# Fitting a helical minibinder to a DNA-binding protein

A phenylalanine lies on the helical face of our target, a DNA-binding protein, with its ring near other hydrophobic side chains and polar groups farther out. A 90-residue minibinder with three helices is modeled against this face.

Target sequence: MKGDFLRERALKFLENGKYLFSKGIYDLSAFNIEQFCQLILKYKISELVGDYPKTHSMKKLFDALLKITDKRKEIEGFVKENISVIGNIENAYVSSRYLPSTFKREEIEDMLRFAEKLKDLLEEI

Starting binder: QSDFESDFELERDLRAGAMLYLALKYLAREDPEEGAFYAAQYELALDKLGITESEVKEYLEENEEEFKSFAYYDYDDDFDDDDDDFFLLN

All structures here are computed, so every effect on binding is a prediction rather than a measurement.

That phenylalanine is the target's Phe31. At the outset, the binder's first helix runs past target Phe13, Tyr19 and Lys23, its second covers Ile25, Leu28 and Phe31, and its third lies by Phe5 and Arg9. Each trial edits the best binder so far, called the parent sequence, and is judged against it.

## Trial 1: A16S

The edit A16S is predicted to stabilize binding. In the binder's first helix, Ala16 rests against target Tyr19. Serine keeps that contact and adds hydrogen bonding to target Asn16, including a backbone bond. The pose shifts, and the binder lets go of a contact each with target Phe13 and Phe5. The likely benefit is a hydroxyl small enough to fit beside the tyrosine while reaching a polar partner. A16S enters the parent sequence.

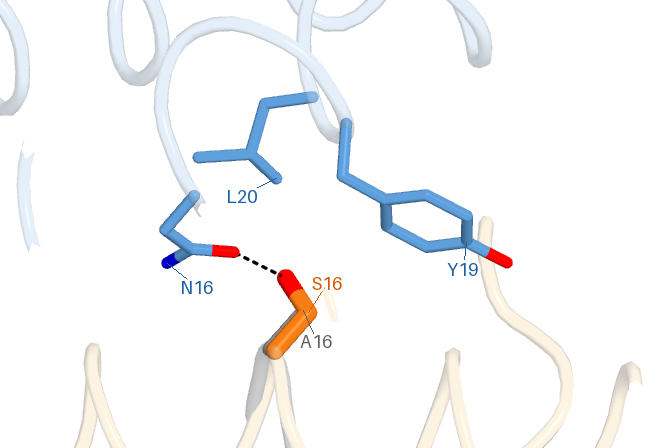
A16S beside target Asn16, Tyr19 and Leu20, with the old side chain gray, the new one orange and target residues blue. Here and below, any dashes link polar atoms that lie close in one sampled model; the description keeps to bonds found in a majority of the models.

## Trial 2: E34N, F37V, A71F

Once E34N, F37V and A71F are introduced, the design becomes a weaker binder in the model. Binder Glu34, in a loop, leaves target Ser95, and Phe37, in the second helix, gives up target Leu99 and Pro100. Both replacements only graze target Arg97, while position 71 has no steady contact either way. The pose moves, and binder Tyr38 loses target Phe31. Reduced hydrophobic coverage is a plausible cause, but no single edit can be blamed.

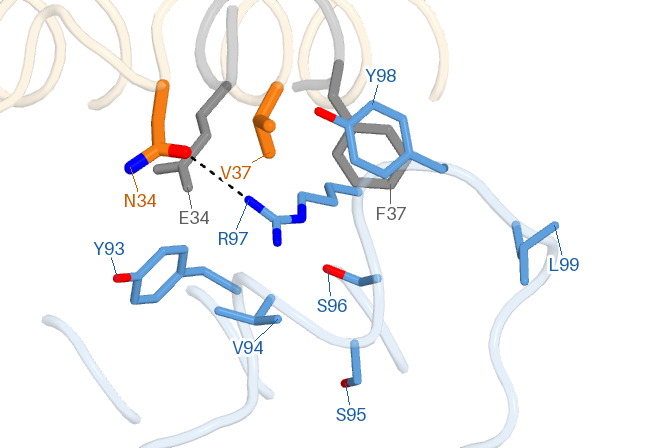
F37V and E34N near the target stretch from Tyr93 to Leu99.

## Trial 3: E9S, F37W, D76F

Together, E9S, F37W and D76F are predicted to leave binding about unchanged. Binder position 9 only brushes target Tyr19 before and after. Trp37 trades target Leu99 and Pro100 for Ser96, lying against it and hydrogen bonding to its backbone. In the binder's tail, Phe76 loses the aspartate's contact with target Tyr52, although binder Asp78 now bonds to that tyrosine. Gains and losses may cancel, and the parent sequence stays.

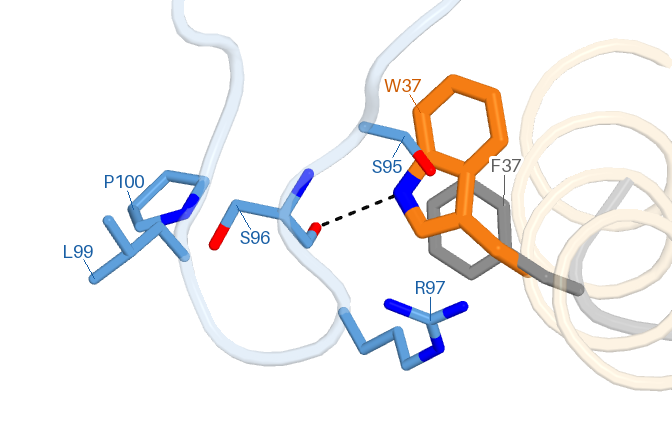
F37W near target Ser96, Arg97, Leu99 and Pro100.

## Trial 4: R15K, F67K, D76V

With R15K, F67K and D76V, the binder is expected to bind much less tightly. Binder Arg15 forms a salt bridge with target Glu15, despite the like charge of target Lys12 nearby, whereas lysine scarcely reaches the glutamate. Val76 loses target Tyr52, and position 67 has no steady contact in either form. The pose also shifts. The missing salt bridge may matter, but its share cannot be separated.

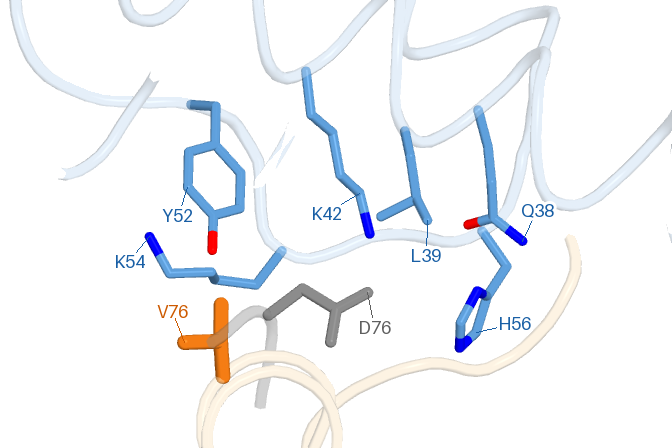
D76V near target Tyr52, Lys54 and His56.

## Trial 5: Q41I

Once Q41I is made, the binder is predicted to grip the target more loosely than the parent sequence does. Gln41, in the second helix, lies against target Leu28; isoleucine meets Phe31 instead. As the pose shifts, binder Leu24 also reaches Phe31, but binder Leu20 loses target Leu20 and Leu28. In this setting, the branched side chain seems to exchange one hydrophobic contact for another at a cost to its neighbors.

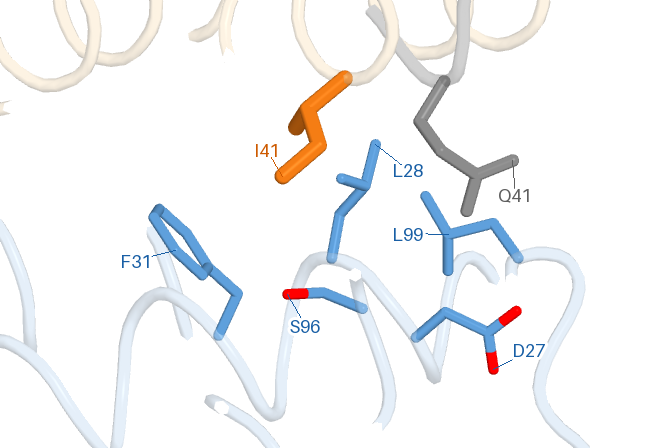
Q41I near target Leu28, Phe31 and Leu99.

## Trial 6: A36G

The edit A36G is predicted to destabilize binding. Neither residue at this second-helix position makes steady contact with the target. Elsewhere, binder Ser16 loses its backbone bond to target Asn16, while binder Asp31 gains a salt bridge with target Arg97. The contacts do not settle the cause; glycine's flexibility may loosen the helix.

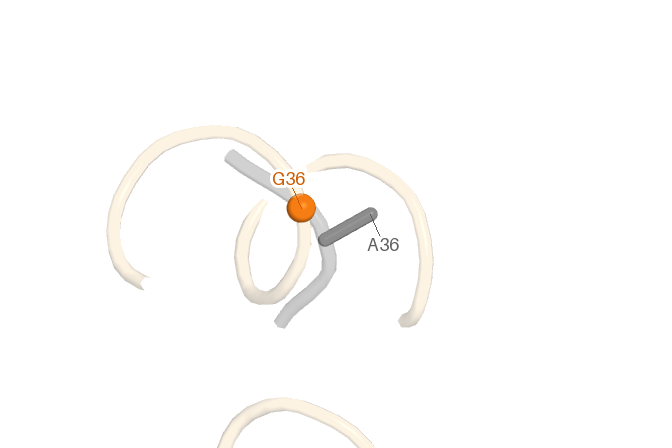
A36G, with no target residue close enough to be drawn.

## Trial 7: A23G, Q41I, Y72E

Once A23G, Q41I and Y72E are introduced, the design becomes a tighter binder in the model. Binder Ala23 touches target Phe13 and Phe31, while glycine only skims Phe13. Ile41 now spans target Leu28, Phe31 and Leu99, where glutamine reached only Leu28. Position 72 has no steady contact before or after. In the shifted pose, binder Leu24 meets target Phe31 and binder Tyr26 meets target Arg9, though binder Leu20 again loses both target leucines.

Since Q41I alone is unfavorable, its setting evidently matters. Removing the methyl group at position 23 may let the helices settle differently, but neither companion edit is tested alone. All three are carried into the parent sequence.

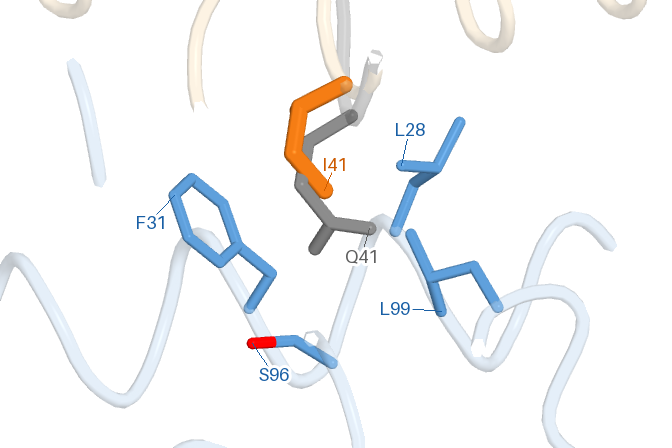
Q41I near target Leu28, Phe31, Ser96 and Leu99, with the old binder overlaid on the new pose.

## Trial 8: Y38L

The edit Y38L is predicted to weaken binding. Tyr38, in the binder's second helix, leans on target Phe31, which leucine hardly reaches. Binder Leu27 also loses target Phe13, and binder Asp31 loses its hydrogen bond to target His56. The longer, flatter aromatic side chain probably bridges a gap that leucine leaves open.

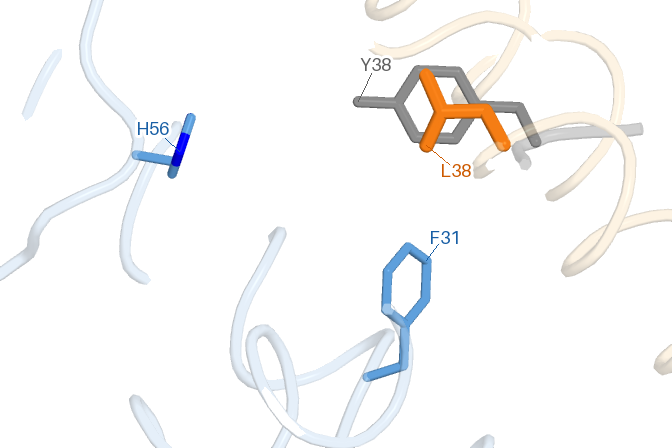
Y38L near target Phe31 and His56.

## Trial 9: E34Y

With E34Y, the binder is expected to bind far less tightly. In the current parent sequence, loop residue Glu34 forms a salt bridge with target Arg97. Tyrosine can lie against the arginine but cannot offset its charge. The binder also loses contacts with target Phe13, Phe31 and Leu99, which suggests that the charge pair helps seat the wider interface.

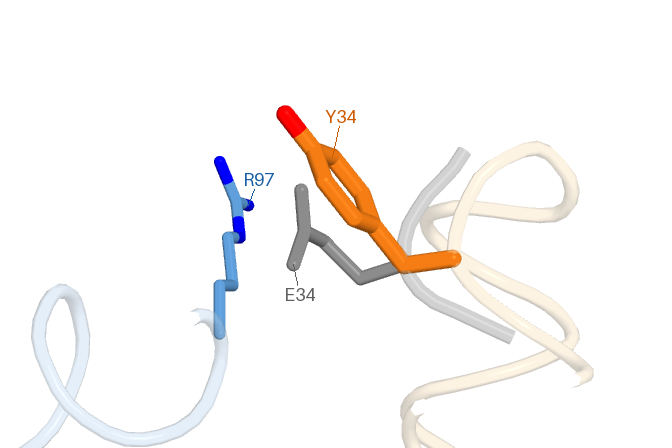
E34Y beside target Arg97, with the old binder overlaid on the new pose.

## Trial 10: F37V, Y38L, A71F

Once F37V, Y38L and A71F are made, the predicted grip is much looser than that of the parent sequence. Binder Phe37 covers target Phe31, Ser96 and Arg97, but valine retains only Arg97. Leu38 loses Phe31 as well, and position 71 has no steady partner. The penalty exceeds that of Y38L alone, plausibly because both rings now leave Phe31, although A71F may contribute.

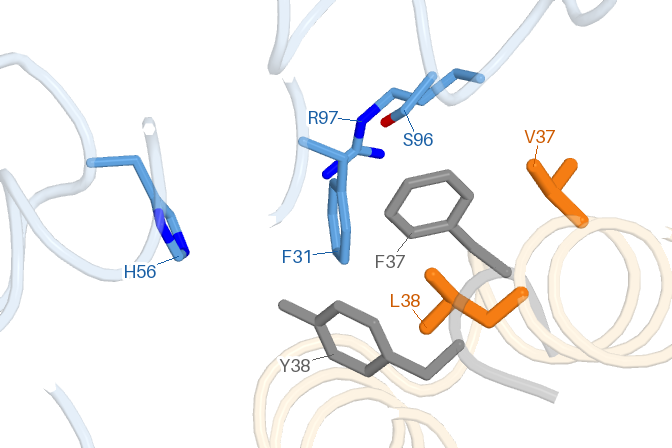
F37V and Y38L near target Phe31, His56, Ser96 and Arg97.

## Trial 11: F70D

The edit F70D is predicted to be neutral for binding. Phe70, in the binder's third helix, lies across target Glu8, Arg9 and Lys12. Aspartate replaces that broad contact with a salt bridge to Arg9, and binder Tyr26 gains target Phe5. This charged patch appears to accept either a ring along its side chains or a complementary charge. The parent sequence keeps Phe70.

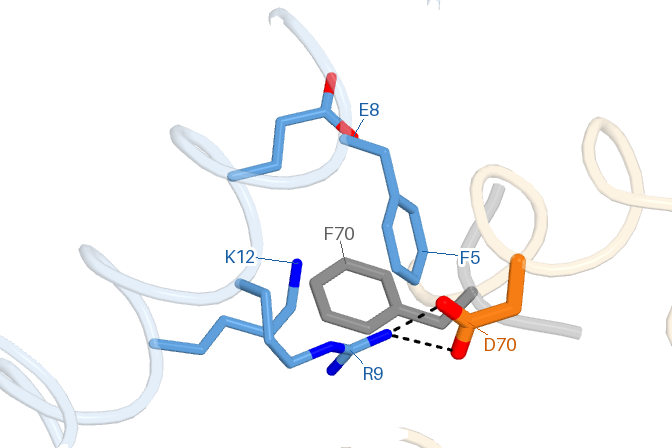
F70D near target Phe5, Glu8, Arg9 and Lys12.

## Trial 12: E34N, Y38L, A71F

Once E34N, Y38L and A71F are introduced, the design becomes a much weaker binder in the model. Neutral Asn34 loses the salt bridge to target Arg97, and Leu38 loses target Phe31. Phe71 adds only a glancing contact with target Arg9, and the pose shifts. The result agrees with the single edits at binder positions 34 and 38, without showing how the penalty divides.

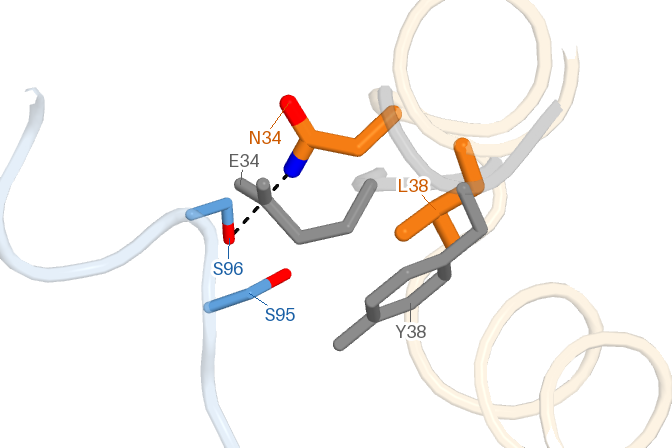
E34N and Y38L near target Ser95 and Ser96, with the old binder overlaid on the new pose.

## Trial 13: L20S

The edit L20S is predicted to leave binding much as it is. Binder Leu20, in the first helix, now makes only marginal contacts with target Phe13, Asn16, Phe31 and Asn32. Serine hydrogen bonds to both asparagines and touches target Leu28. However, the pose moves, and binder Tyr26 and Leu27 lose target Arg9 and Phe13, respectively. These losses may offset the new bonds, and the edit is not retained.

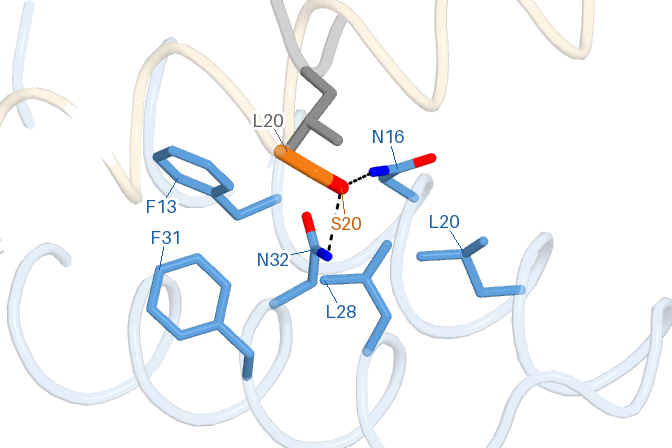
L20S among target Phe13, Asn16, Leu28, Phe31 and Asn32.

## Trial 14: M19I, L27I, A71F

With M19I, L27I and A71F, the binder is expected to bind less tightly. In its first helix, Ile19 keeps target Lys12 and Asn16 but swaps Glu15 for Phe13. Ile27 leaves target Phe13 and Gln35 for Phe31, while Phe71 just brushes target Arg9. In the second helix, binder Phe37 loses target Phe31 and Leu44 loses target Leu28. Branching close to the backbone may disturb the fit, though no edit is isolated.

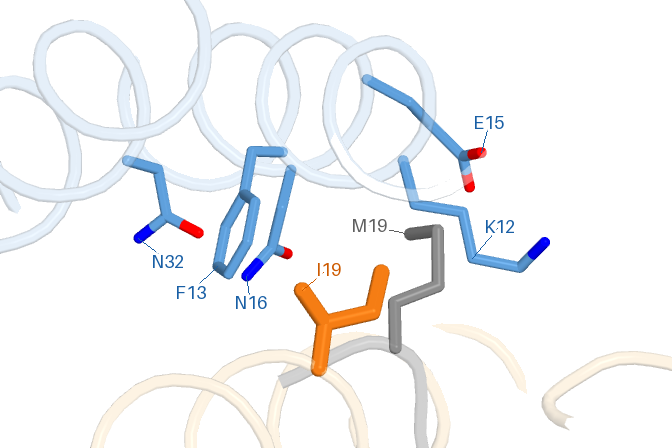
M19I near target Lys12, Phe13, Glu15 and Asn16.

## Trial 15: F37D

Once F37D is made, the binder is predicted to hold the target far more loosely than the parent sequence does. The ring's contacts with target Phe31, Ser96 and Arg97 dwindle to a faint touch on Arg97, with no salt bridge. The pose shifts, and binder Leu44 loses target Leu28. A nearby positive charge is apparently not enough to suit aspartate where a large side chain covers hydrophobic surface.

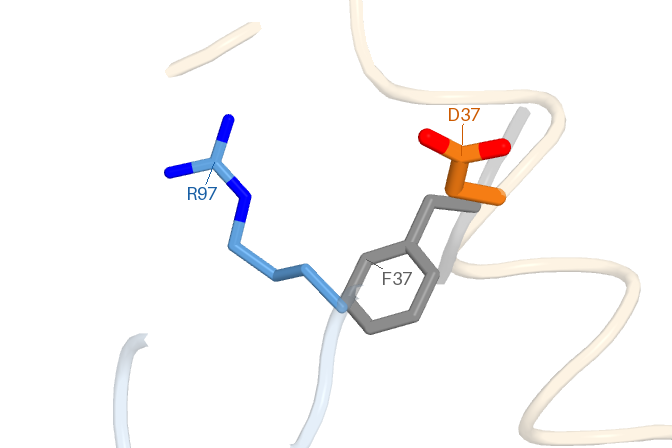
F37D near target Arg97, with the old binder overlaid on the new pose.

## Trial 16: E9D, L27P, A45V

The combination of E9D, L27P and A45V is predicted to be strongly destabilizing for binding. The shorter Asp9 loses the salt bridge to target Lys23 and makes a backbone hydrogen bond with target Tyr19 instead. Pro27 abandons target Phe13 and Gln35, while Val45 rests more fully on target Leu28 than alanine does. The pose shifts. Proline lacks the backbone hydrogen a helix needs and is a likely culprit, but it is not tested alone.

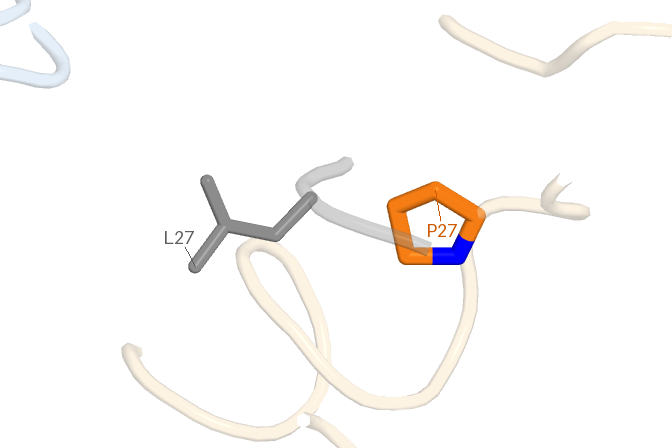
L27P, with the old binder overlaid on the new pose and no target residue close enough to be drawn.

## What this target wants from a binder

The best design is that of trial 7, carrying A16S, A23G, Q41I and Y72E. It is predicted to bind far better than the starting binder, with a confidently modeled interface.

Final binder: QSDFESDFELERDLRSGAMLYLGLKYLAREDPEEGAFYAAIYELALDKLGITESEVKEYLEENEEEFKSFAEYDYDDDFDDDDDDFFLLN

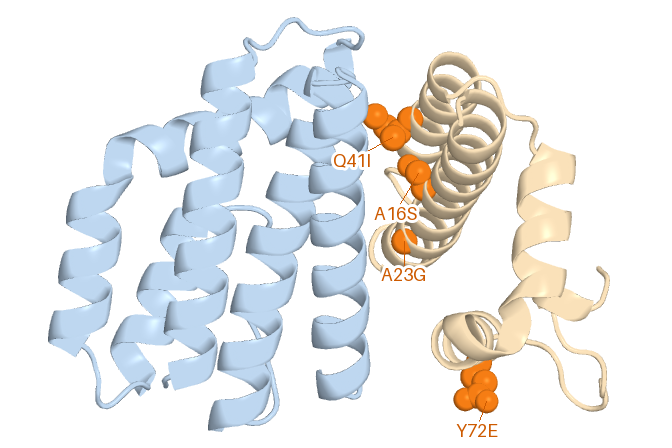
The final complex, with the target pale blue, the binder pale orange and side chains that differ from the start shown as orange spheres.

The predictions favor a hydrophobic cluster around target Phe31, Leu28 and Leu99, supplied by binder Leu24, Phe37, Tyr38, Ile41 and Leu44. Positions 37 and 38 are best served by large aromatic side chains. Isoleucine at 41 is favored only in the company of Gly23 and Glu72.

Around this cluster, the models favor matched polar partners: a small hydroxyl at binder position 16 for target Asn16, and an acid at 34 for target Arg97. The best design also pairs binder Glu9 and Asp13 with target Lys23, Arg15 with target Glu15, and Lys48 with target Asp27. Binder positions 20 and 70 are more permissive, accepting serine and aspartate, respectively.

The predictions argue against shrinking the aromatic pair, removing the charge at 34, placing glycine at 36 and, less certainly, putting proline in the first helix. Because an edit can move the whole binder, each new contact must be weighed against those lost elsewhere.